# Mutating a minibinder against a lipoprotein carrier protein

The starting design is a 66-residue minibinder with three helices. Its first helix lies across the strands of the target, the outer-membrane lipoprotein carrier protein of Haemophilus ducreyi, and its third rests against a target loop.

Target sequence: DMQSIAELQRRLEHVAQYSADFEQTVRSSKGQQIQSGRGKFQVKRPNLFRMDINAPQENVIVSDGENLWFYDPFVAQVTVNSVQNAVNGTPFVLLTSSDKQHWTQYEVTQNADTFVLKPKSAKNNLRQFDVQIDQNGLLKGFSTIERDGQTNLYRLRNITTADLSADLFKFSVPKDVEVDDQRRVKK

Starting binder: MKKYKVKLNVMEKMQVSMILYGYIPPLMEDSSYEEVVKILMEKLEISKEKAEKIVDMYLKAIERRQ

Structure prediction before any mutation:
Amino acid sequence: DMQSIAELQRRLEHVAQYSADFEQTVRSSKGQQIQSGRGKFQVKRPNLFRMDINAPQENVIVSDGENLWFYDPFVAQVTVNSVQNAVNGTPFVLLTSSDKQHWTQYEVTQNADTFVLKPKSAKNNLRQFDVQIDQNGLLKGFSTIERDGQTNLYRLRNITTADLSADLFKFSVPKDVEVDDQRRVKK
Amino acid sequence: MKKYKVKLNVMEKMQVSMILYGYIPPLMEDSSYEEVVKILMEKLEISKEKAEKIVDMYLKAIERRQ
Repeated sequence: DMQSIAELQRRLEHVAQYSADFEQTVRSSKGQQIQSGRGKFQVKRPNLFRMDINAPQENVIVSDGENLWFYDPFVAQVTVNSVQNAVNGTPFVLLTSSDKQHWTQYEVTQNADTFVLKPKSAKNNLRQFDVQIDQNGLLKGFSTIERDGQTNLYRLRNITTADLSADLFKFSVPKDVEVDDQRRVKK
Repeated sequence: MKKYKVKLNVMEKMQVSMILYGYIPPLMEDSSYEEVVKILMEKLEISKEKAEKIVDMYLKAIERRQ
């Protein structure tokens, strides 16, 4: 409801920038762990974030404020979409968003420090996005639940709030990669 | 550039990458495409379509590295 949205926004805005290590767990719909990973998650509000997955295989997702970039070096592919187009399918955008319109696409409820976000639209594979963030804005973790029941749980550790260079959030397309540009897919 | 019949968005590609690198190399040595897809569906409890996306991405990456 609107009170839950306002409280989540207040908590997220309390910490303007941070860097954290994360551990990621992928579970099947039956609860069986099928993969684990680790990496780094960095945020600089508004609209800038970077998630580096370091294990099991390196890749990176970056929001530079206008575009959302994903680079997978193993398949030698860069994928790009506008942040505006990606908000329904990429809930990480909400963690850094200053655009109130993005939040209207979700039903939000709160239970203590856990916020549950459910997309209003059934057009993408996301069923639910959970955020664990305390009253002081300390983001402890978040998770996604896909329509087939698969979950990705991210636990944050070693959070620091030292100033982050804006250059961390700029993405340059490497040489010799395929670019999958999704920014004009309406037709 | 090749176009895939089933498009994956950024989030889907990130999540598939997490699964792909943990399961596929040991299985492909002795298995057909259909067998790998079936194993992924069962072990990961995912749809056939998602399993096919995973295998297709891995096979394309192998082709480029050879």

On the first helix, binder Val10, Met11 and Met14 meet a hydrophobic surface that includes target Leu68, Phe70 and Phe92. The third helix covers target Phe74 and Val75. Every structure and every verdict on binding here is computed, not measured. Each candidate mutates the parent sequence, meaning the best binder so far.

## Met14→Tyr

Binder Met14 lies against target Met51, Ile53, Phe70 and Phe92. Would Met14→Tyr strengthen the binder's grip?

Result: No, predicted binding stays roughly where it was, and the parent sequence stands. The tyrosine hydrogen-bonds to target Gln24 and touches Ile53, Ile61 and Phe70. These contacts may simply offset those lost with target Met51 and Phe92.

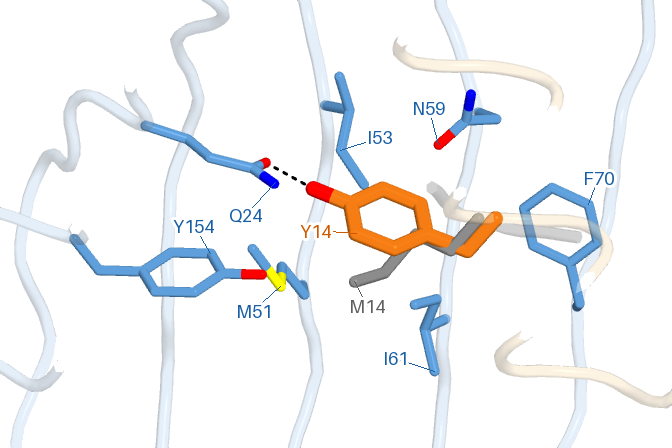
Met14→Tyr, with the old side chain gray, the new one orange and target residues, including Gln24, Ile53 and Phe70, blue. The close-ups each come from a single predicted structure, whose polar contacts are dashed; the discussion ignores those that don't recur across predictions.

## Lys43→Gln

Binder Lys43, on the second helix, has no lasting contact with the target. How does Lys43→Gln compare with the parent sequence?

Result: It probably matches the parent in predicted binding and is not kept. Glutamine also finds no partner, which suggests that the charge matters little in this pose.

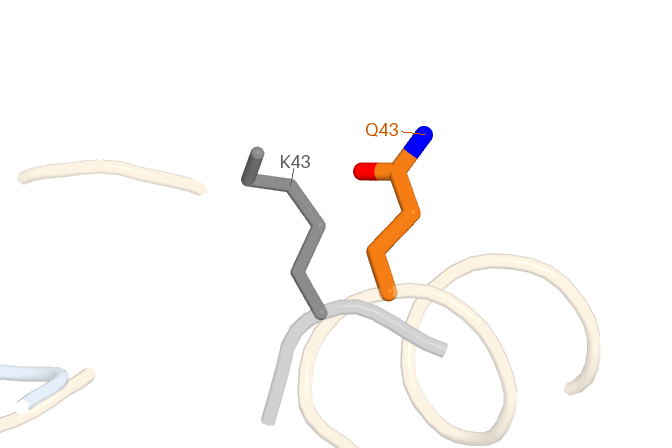
Lys43→Gln, with no target residue near enough to draw.

## Asp30→Gly

Binder Asp30 sits in a loop and does not engage the target. Does Asp30→Gly damage the interface?

Result: No, it likely benefits predicted binding, and this candidate becomes the parent sequence. Gly30 makes no contact either, but the binder settles differently. Binder Lys43 gains a salt bridge to target Glu146 and a hydrogen bond to target Gln150, and binder Tyr58 bonds to target Asp72, while binder Met14 and Met18 lose some contacts. Glycine's backbone freedom may permit this arrangement.

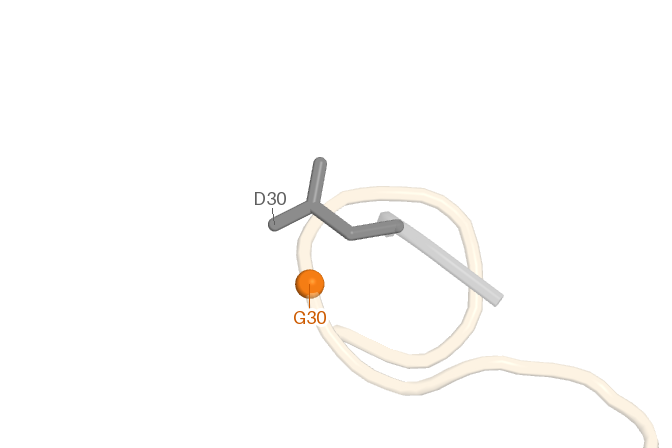
Asp30→Gly, with the old binder laid onto the new pose and no target residue close enough to show.

## Met18→Ile and Val55→Ile

Binder Met18, on the first helix, touches target Gln35, while binder Val55, on the third, has no target partner. Would Met18→Ile with Val55→Ile tighten the grip?

Result: No, modelled binding is about the same, and neither is kept. Ile18 reaches target Gln35, Ile53 and Pro56, and Ile55 stays out of the interface. Binder Gln15 and Lys43 lose their links to target Glu146, possibly cancelling the gains.

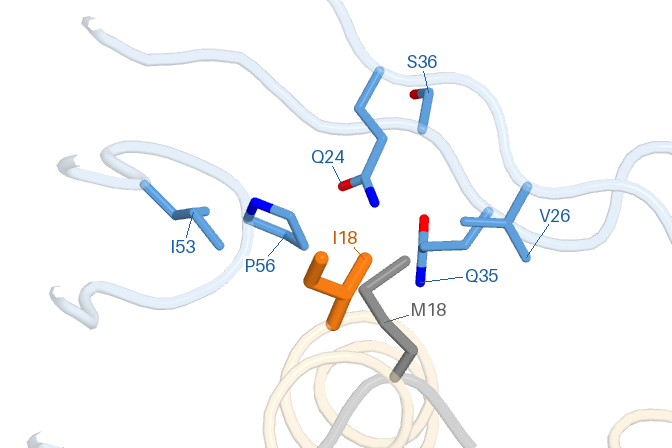
Met18→Ile among target Gln24, Gln35, Ile53 and Pro56.

## Arg65→Trp

Near the end of the third helix, binder Arg65 leans on target Phe74 and hydrogen-bonds to the backbone of target Pro73 and Phe74. How does Arg65→Trp affect the binder relative to its parent?

Result: It is predicted to underperform the parent, so Arg65 stays. The tryptophan finds no stable contact, and the binder moves. Arginine's long, flexible side chain can donate hydrogen bonds to exposed carbonyls, and a rigid indole probably cannot fit this loop in the same way.

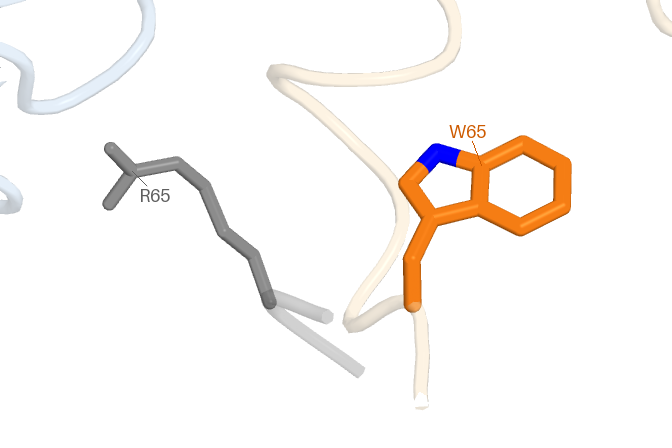
Arg65→Trp, with the old binder overlaid on the new pose and no target residue within drawing range.

## Lys13→Gly and Asp56→Glu

Binder Lys13, on the first helix, lies along target Phe70 and Thr79, hydrogen-bonds to Gln77 and Thr79, and forms a salt bridge with Asp180. Binder Asp56, on the third helix, has no target partner. Does Lys13→Gly with Asp56→Glu harm the interface?

Result: No, computed binding likely holds, though the parent sequence is retained. Gly13 only grazes target Phe70, and Glu56 remains unengaged. The binder repositions and its Lys2 pairs with target Glu178, so contacts elsewhere may make up for the missing side chain.

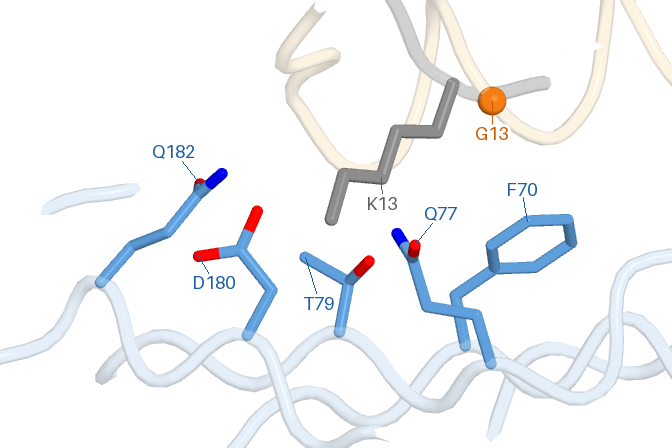
Lys13→Gly beside target Phe70, Gln77, Thr79 and Asp180.

## Val10→Tyr and Lys13→Trp

Binder Val10 nestles against target Ile61, Leu68, Phe70 and Thr79, beside the polar links from binder Lys13 to target Gln77, Thr79 and Asp180. Would Val10→Tyr with Lys13→Trp strengthen binding?

Result: No, the predicted grip changes little, and the pair is set aside. Tyr10 extends to target Thr90 and Phe92, while Trp13 retains only target Phe70. Wider hydrophobic coverage may balance the lost polar bonds, but the separate effects are unknown.

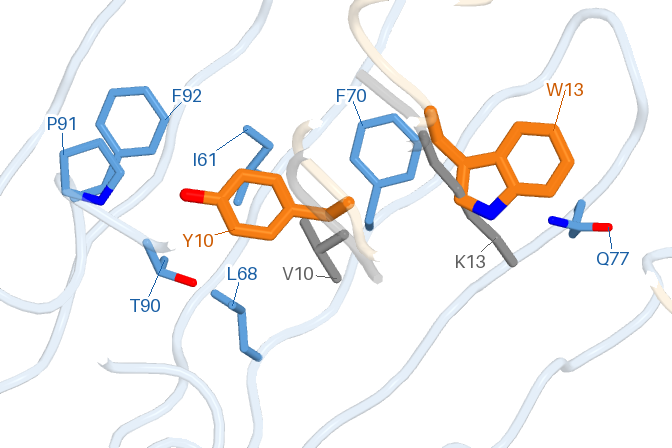
Val10→Tyr and Lys13→Trp with target Ile61, Leu68, Phe70, Thr90 and Phe92.

## Asn9→Thr and Arg64→Leu

Binder Asn9, just before the first helix, brushes target Gln182, and binder Arg64, on the third helix, brushes target Phe74. How does Asn9→Thr with Arg64→Leu compare with the parent sequence?

Result: It probably falls short of the parent in modelled binding and is dropped. Thr9 keeps the faint contact, Leu64 has none, and binder Lys43 loses its links to target Asp148 and Gln150. Those indirect losses may contribute, but neither mutation can be singled out.

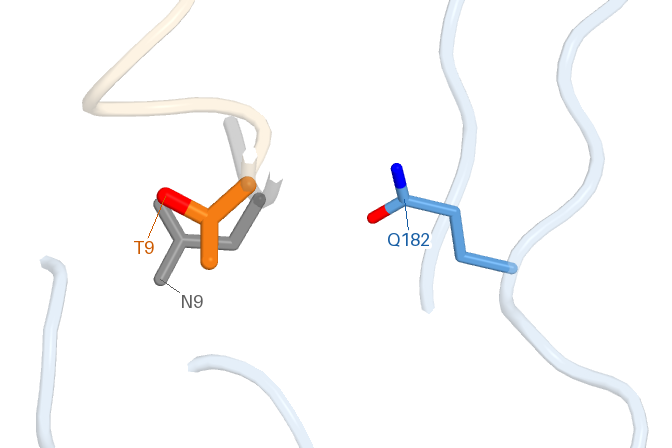
Asn9→Thr next to target Gln182.

## Met14→Leu

In the parent sequence, binder Met14 rests on target Ile61, Phe70 and Phe92. Does Met14→Leu damage the interface?

Result: No, binding is expected to hold, and with no gain Met14 remains. Leucine contacts target Ile53 and Phe70. Together with the tyrosine result, this suggests that the surface accepts sizeable nonpolar or aromatic side chains of several shapes.

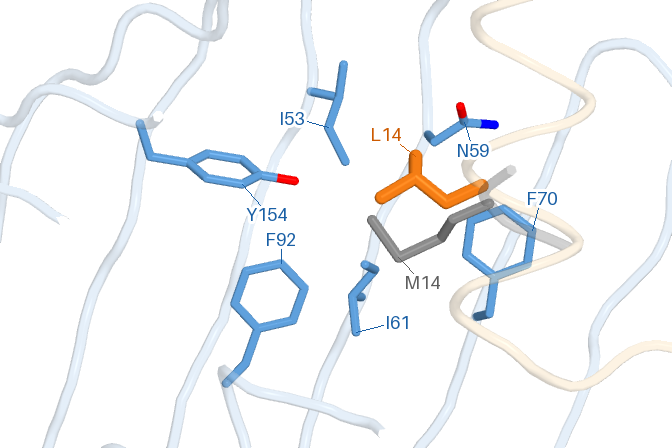
Met14→Leu among target Ile53, Ile61, Phe70 and Phe92.

## Lys13→Leu

Binder Lys13 offers its carbon chain to target Phe70 and Thr79, and polar bonds to target Gln77, Thr79 and Asp180. Would Lys13→Leu improve the grip?

Result: No, it weakens the predicted grip and is discarded. Leucine preserves the nonpolar contacts but loses the hydrogen bonds and salt bridge, and the binder changes position. Losing those bonds may be costly, yet glycine and tryptophan lose them too without a net penalty. Their companion mutations or different rearrangements might compensate.

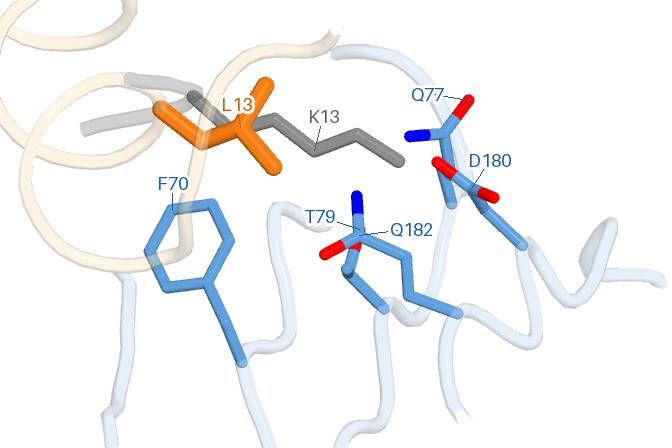
Lys13→Leu facing target Phe70, Gln77, Thr79 and Asp180.

## Asn9→Leu and Arg65→Leu

Binder Asn9 lightly meets target Gln182, while binder Arg65 holds the target loop at Pro73 and Phe74. How does Asn9→Leu with Arg65→Leu fare against the parent sequence?

Result: It is predicted to do worse and is not kept. The binder cannot be placed reliably, so there are no new contacts to interpret. Losing Arg65 is a plausible cause given the tryptophan result, but Leu9 may also contribute.

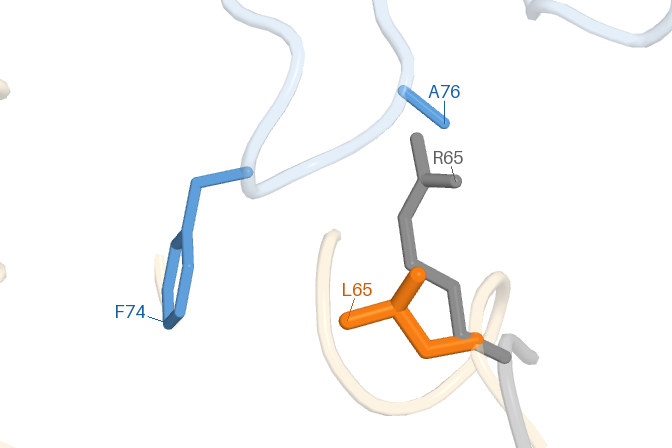
Arg65→Leu near target Phe74 and Ala76, with the old binder laid onto the new pose.

## Val10→Ile

Binder Val10 sits against target Ile61, Leu68, Phe70 and Thr79. Does Val10→Ile hurt the interface?

Result: No, predicted binding likely benefits, and Ile10 joins Gly30 in the parent sequence. Isoleucine touches target Leu68, Phe70 and Thr79, so no new partner explains the gain. Its extra carbon may fill the hydrophobic space more snugly. The much larger tyrosine, tested only with Trp13, brings no such gain.

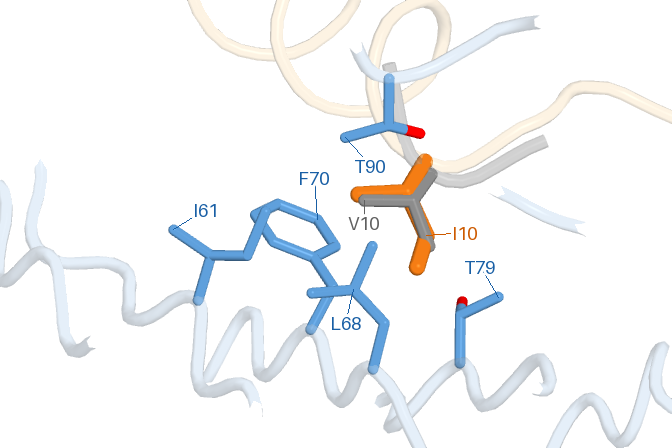
Val10→Ile against target Ile61, Leu68, Phe70 and Thr79.

## Met11→Glu

Binder Met11, on the first helix, covers target Thr90, Pro91 and Phe92. Would Met11→Glu strengthen the binder's hold?

Result: No, it loosens the computed hold, so Met11 stays. Glutamate only skims target Gly89, Thr90 and Pro91, and leaves Phe92. A carboxylate is costly to remove from water and probably suits this largely nonpolar patch poorly.

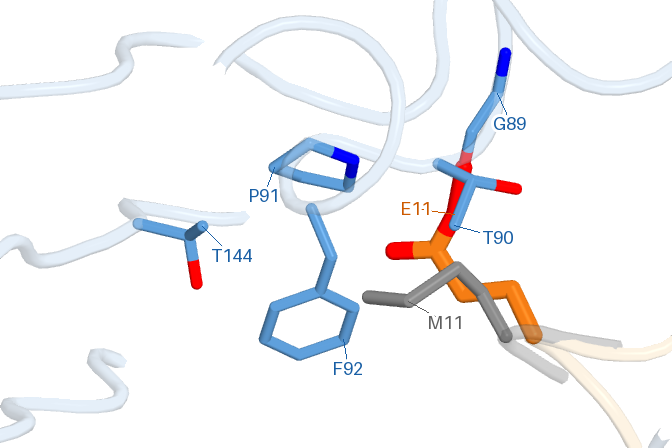
Met11→Glu beside target Gly89, Thr90, Pro91 and Phe92.

## Ser17→His

Binder Ser17, on the first helix, makes only glancing contact with target Gln57, Asn59 and Asp72. How does Ser17→His compare with the parent sequence?

Result: It probably underperforms the parent in predicted binding, and the candidate is set aside. Histidine hydrogen-bonds to target Asn59, Asp72 and the Gln57 backbone, so its own contacts do not explain the decline. The cost may lie elsewhere: binder Lys7 approaches the like-charged target Arg184, and binder Lys43 loses its salt bridge to target Glu146.

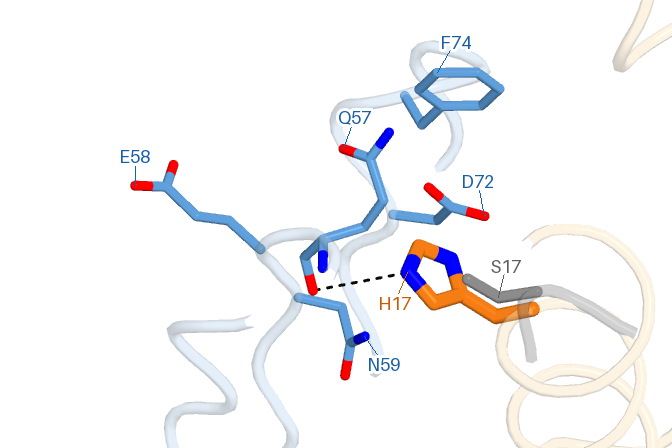
Ser17→His with target Gln57, Asn59, Asp72 and Phe74.

## Lys7→Asn and Ser17→His

Binder Lys7, in the opening loop, forms a salt bridge with target Asp180, while binder Ser17 just reaches target Gln57, Asn59 and Asp72. Does Lys7→Asn with Ser17→His damage the interface?

Result: No, modelled binding likely improves, and both mutations enter the parent sequence. His17 again bonds to target Asn59 and Asp72, and Asn7 has no regular partner. This candidate differs from the previous one only at position 7, so asparagine helps when His17 is present, perhaps by removing the repulsion from target Arg184. Whether it would help alone is untested.

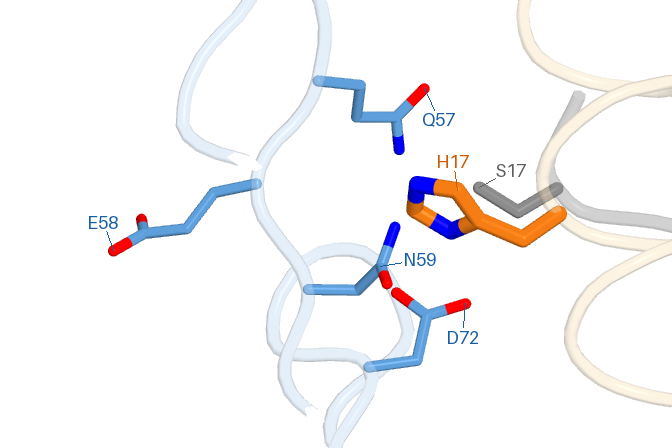
Ser17→His with target Gln57, Glu58, Asn59 and Asp72.

## Glu45→Phe

Binder Glu45, in the loop after the second helix, forms a salt bridge with target Arg147. Would Glu45→Phe strengthen the grip?

Result: No, predicted binding stays about level, and Glu45 remains. Phenylalanine finds no target partner. Binder Lys43 regains its bond to target Gln150, while binder Arg65 loses its hydrogen bonds to the target backbone. The lost salt bridge apparently contributes little on balance.

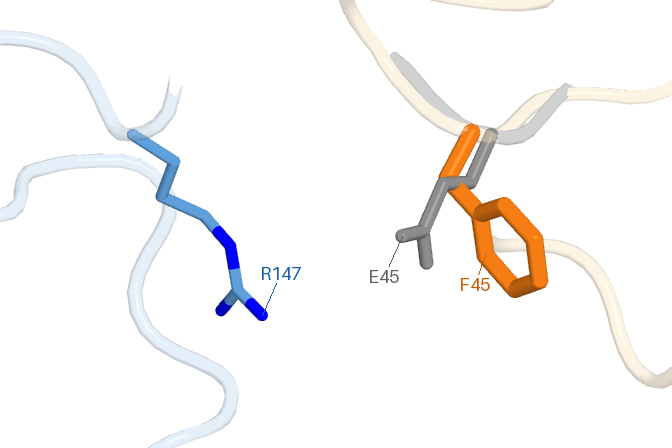
Glu45→Phe near target Arg147.

## The final design

The best design carries Lys7→Asn, Val10→Ile, Ser17→His and Asp30→Gly. It is predicted to bind far better than the start, with moderate confidence in the modelled interface.

Final binder: MKKYKVNLNIMEKMQVHMILYGYIPPLMEGSSYEEVVKILMEKLEISKEKAEKIVDMYLKAIERRQ

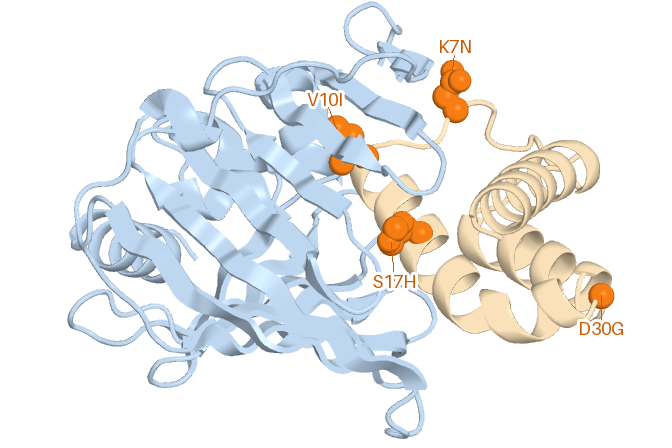
The whole final complex, with the target pale blue, the binder pale orange and side chains that differ from the start as orange spheres.

## What this target wants from a binder

The predictions favor a first helix with a hydrophobic face against target Ile61, Leu68, Phe70 and Phe92. On the binder, that means isoleucine over valine at position 10, methionine over glutamate at 11, and methionine, leucine or tyrosine at 14.

Around that face they favor polar partners: binder Lys13 for target Gln77, Thr79 and Asp180, although some paired mutations do without it, and binder His17, accompanied by Asn7, for target Asn59 and Asp72. On the third helix, binder Tyr58 and Ala61 cover target Phe74 and Val75, and arginine is preferred at 65. Away from the interface, glycine is favored at loop position 30.

The predictions argue against glutamate at 11, leucine at 13, replacing Arg65, combining Thr9 with Leu64, and introducing His17 while Lys7 remains.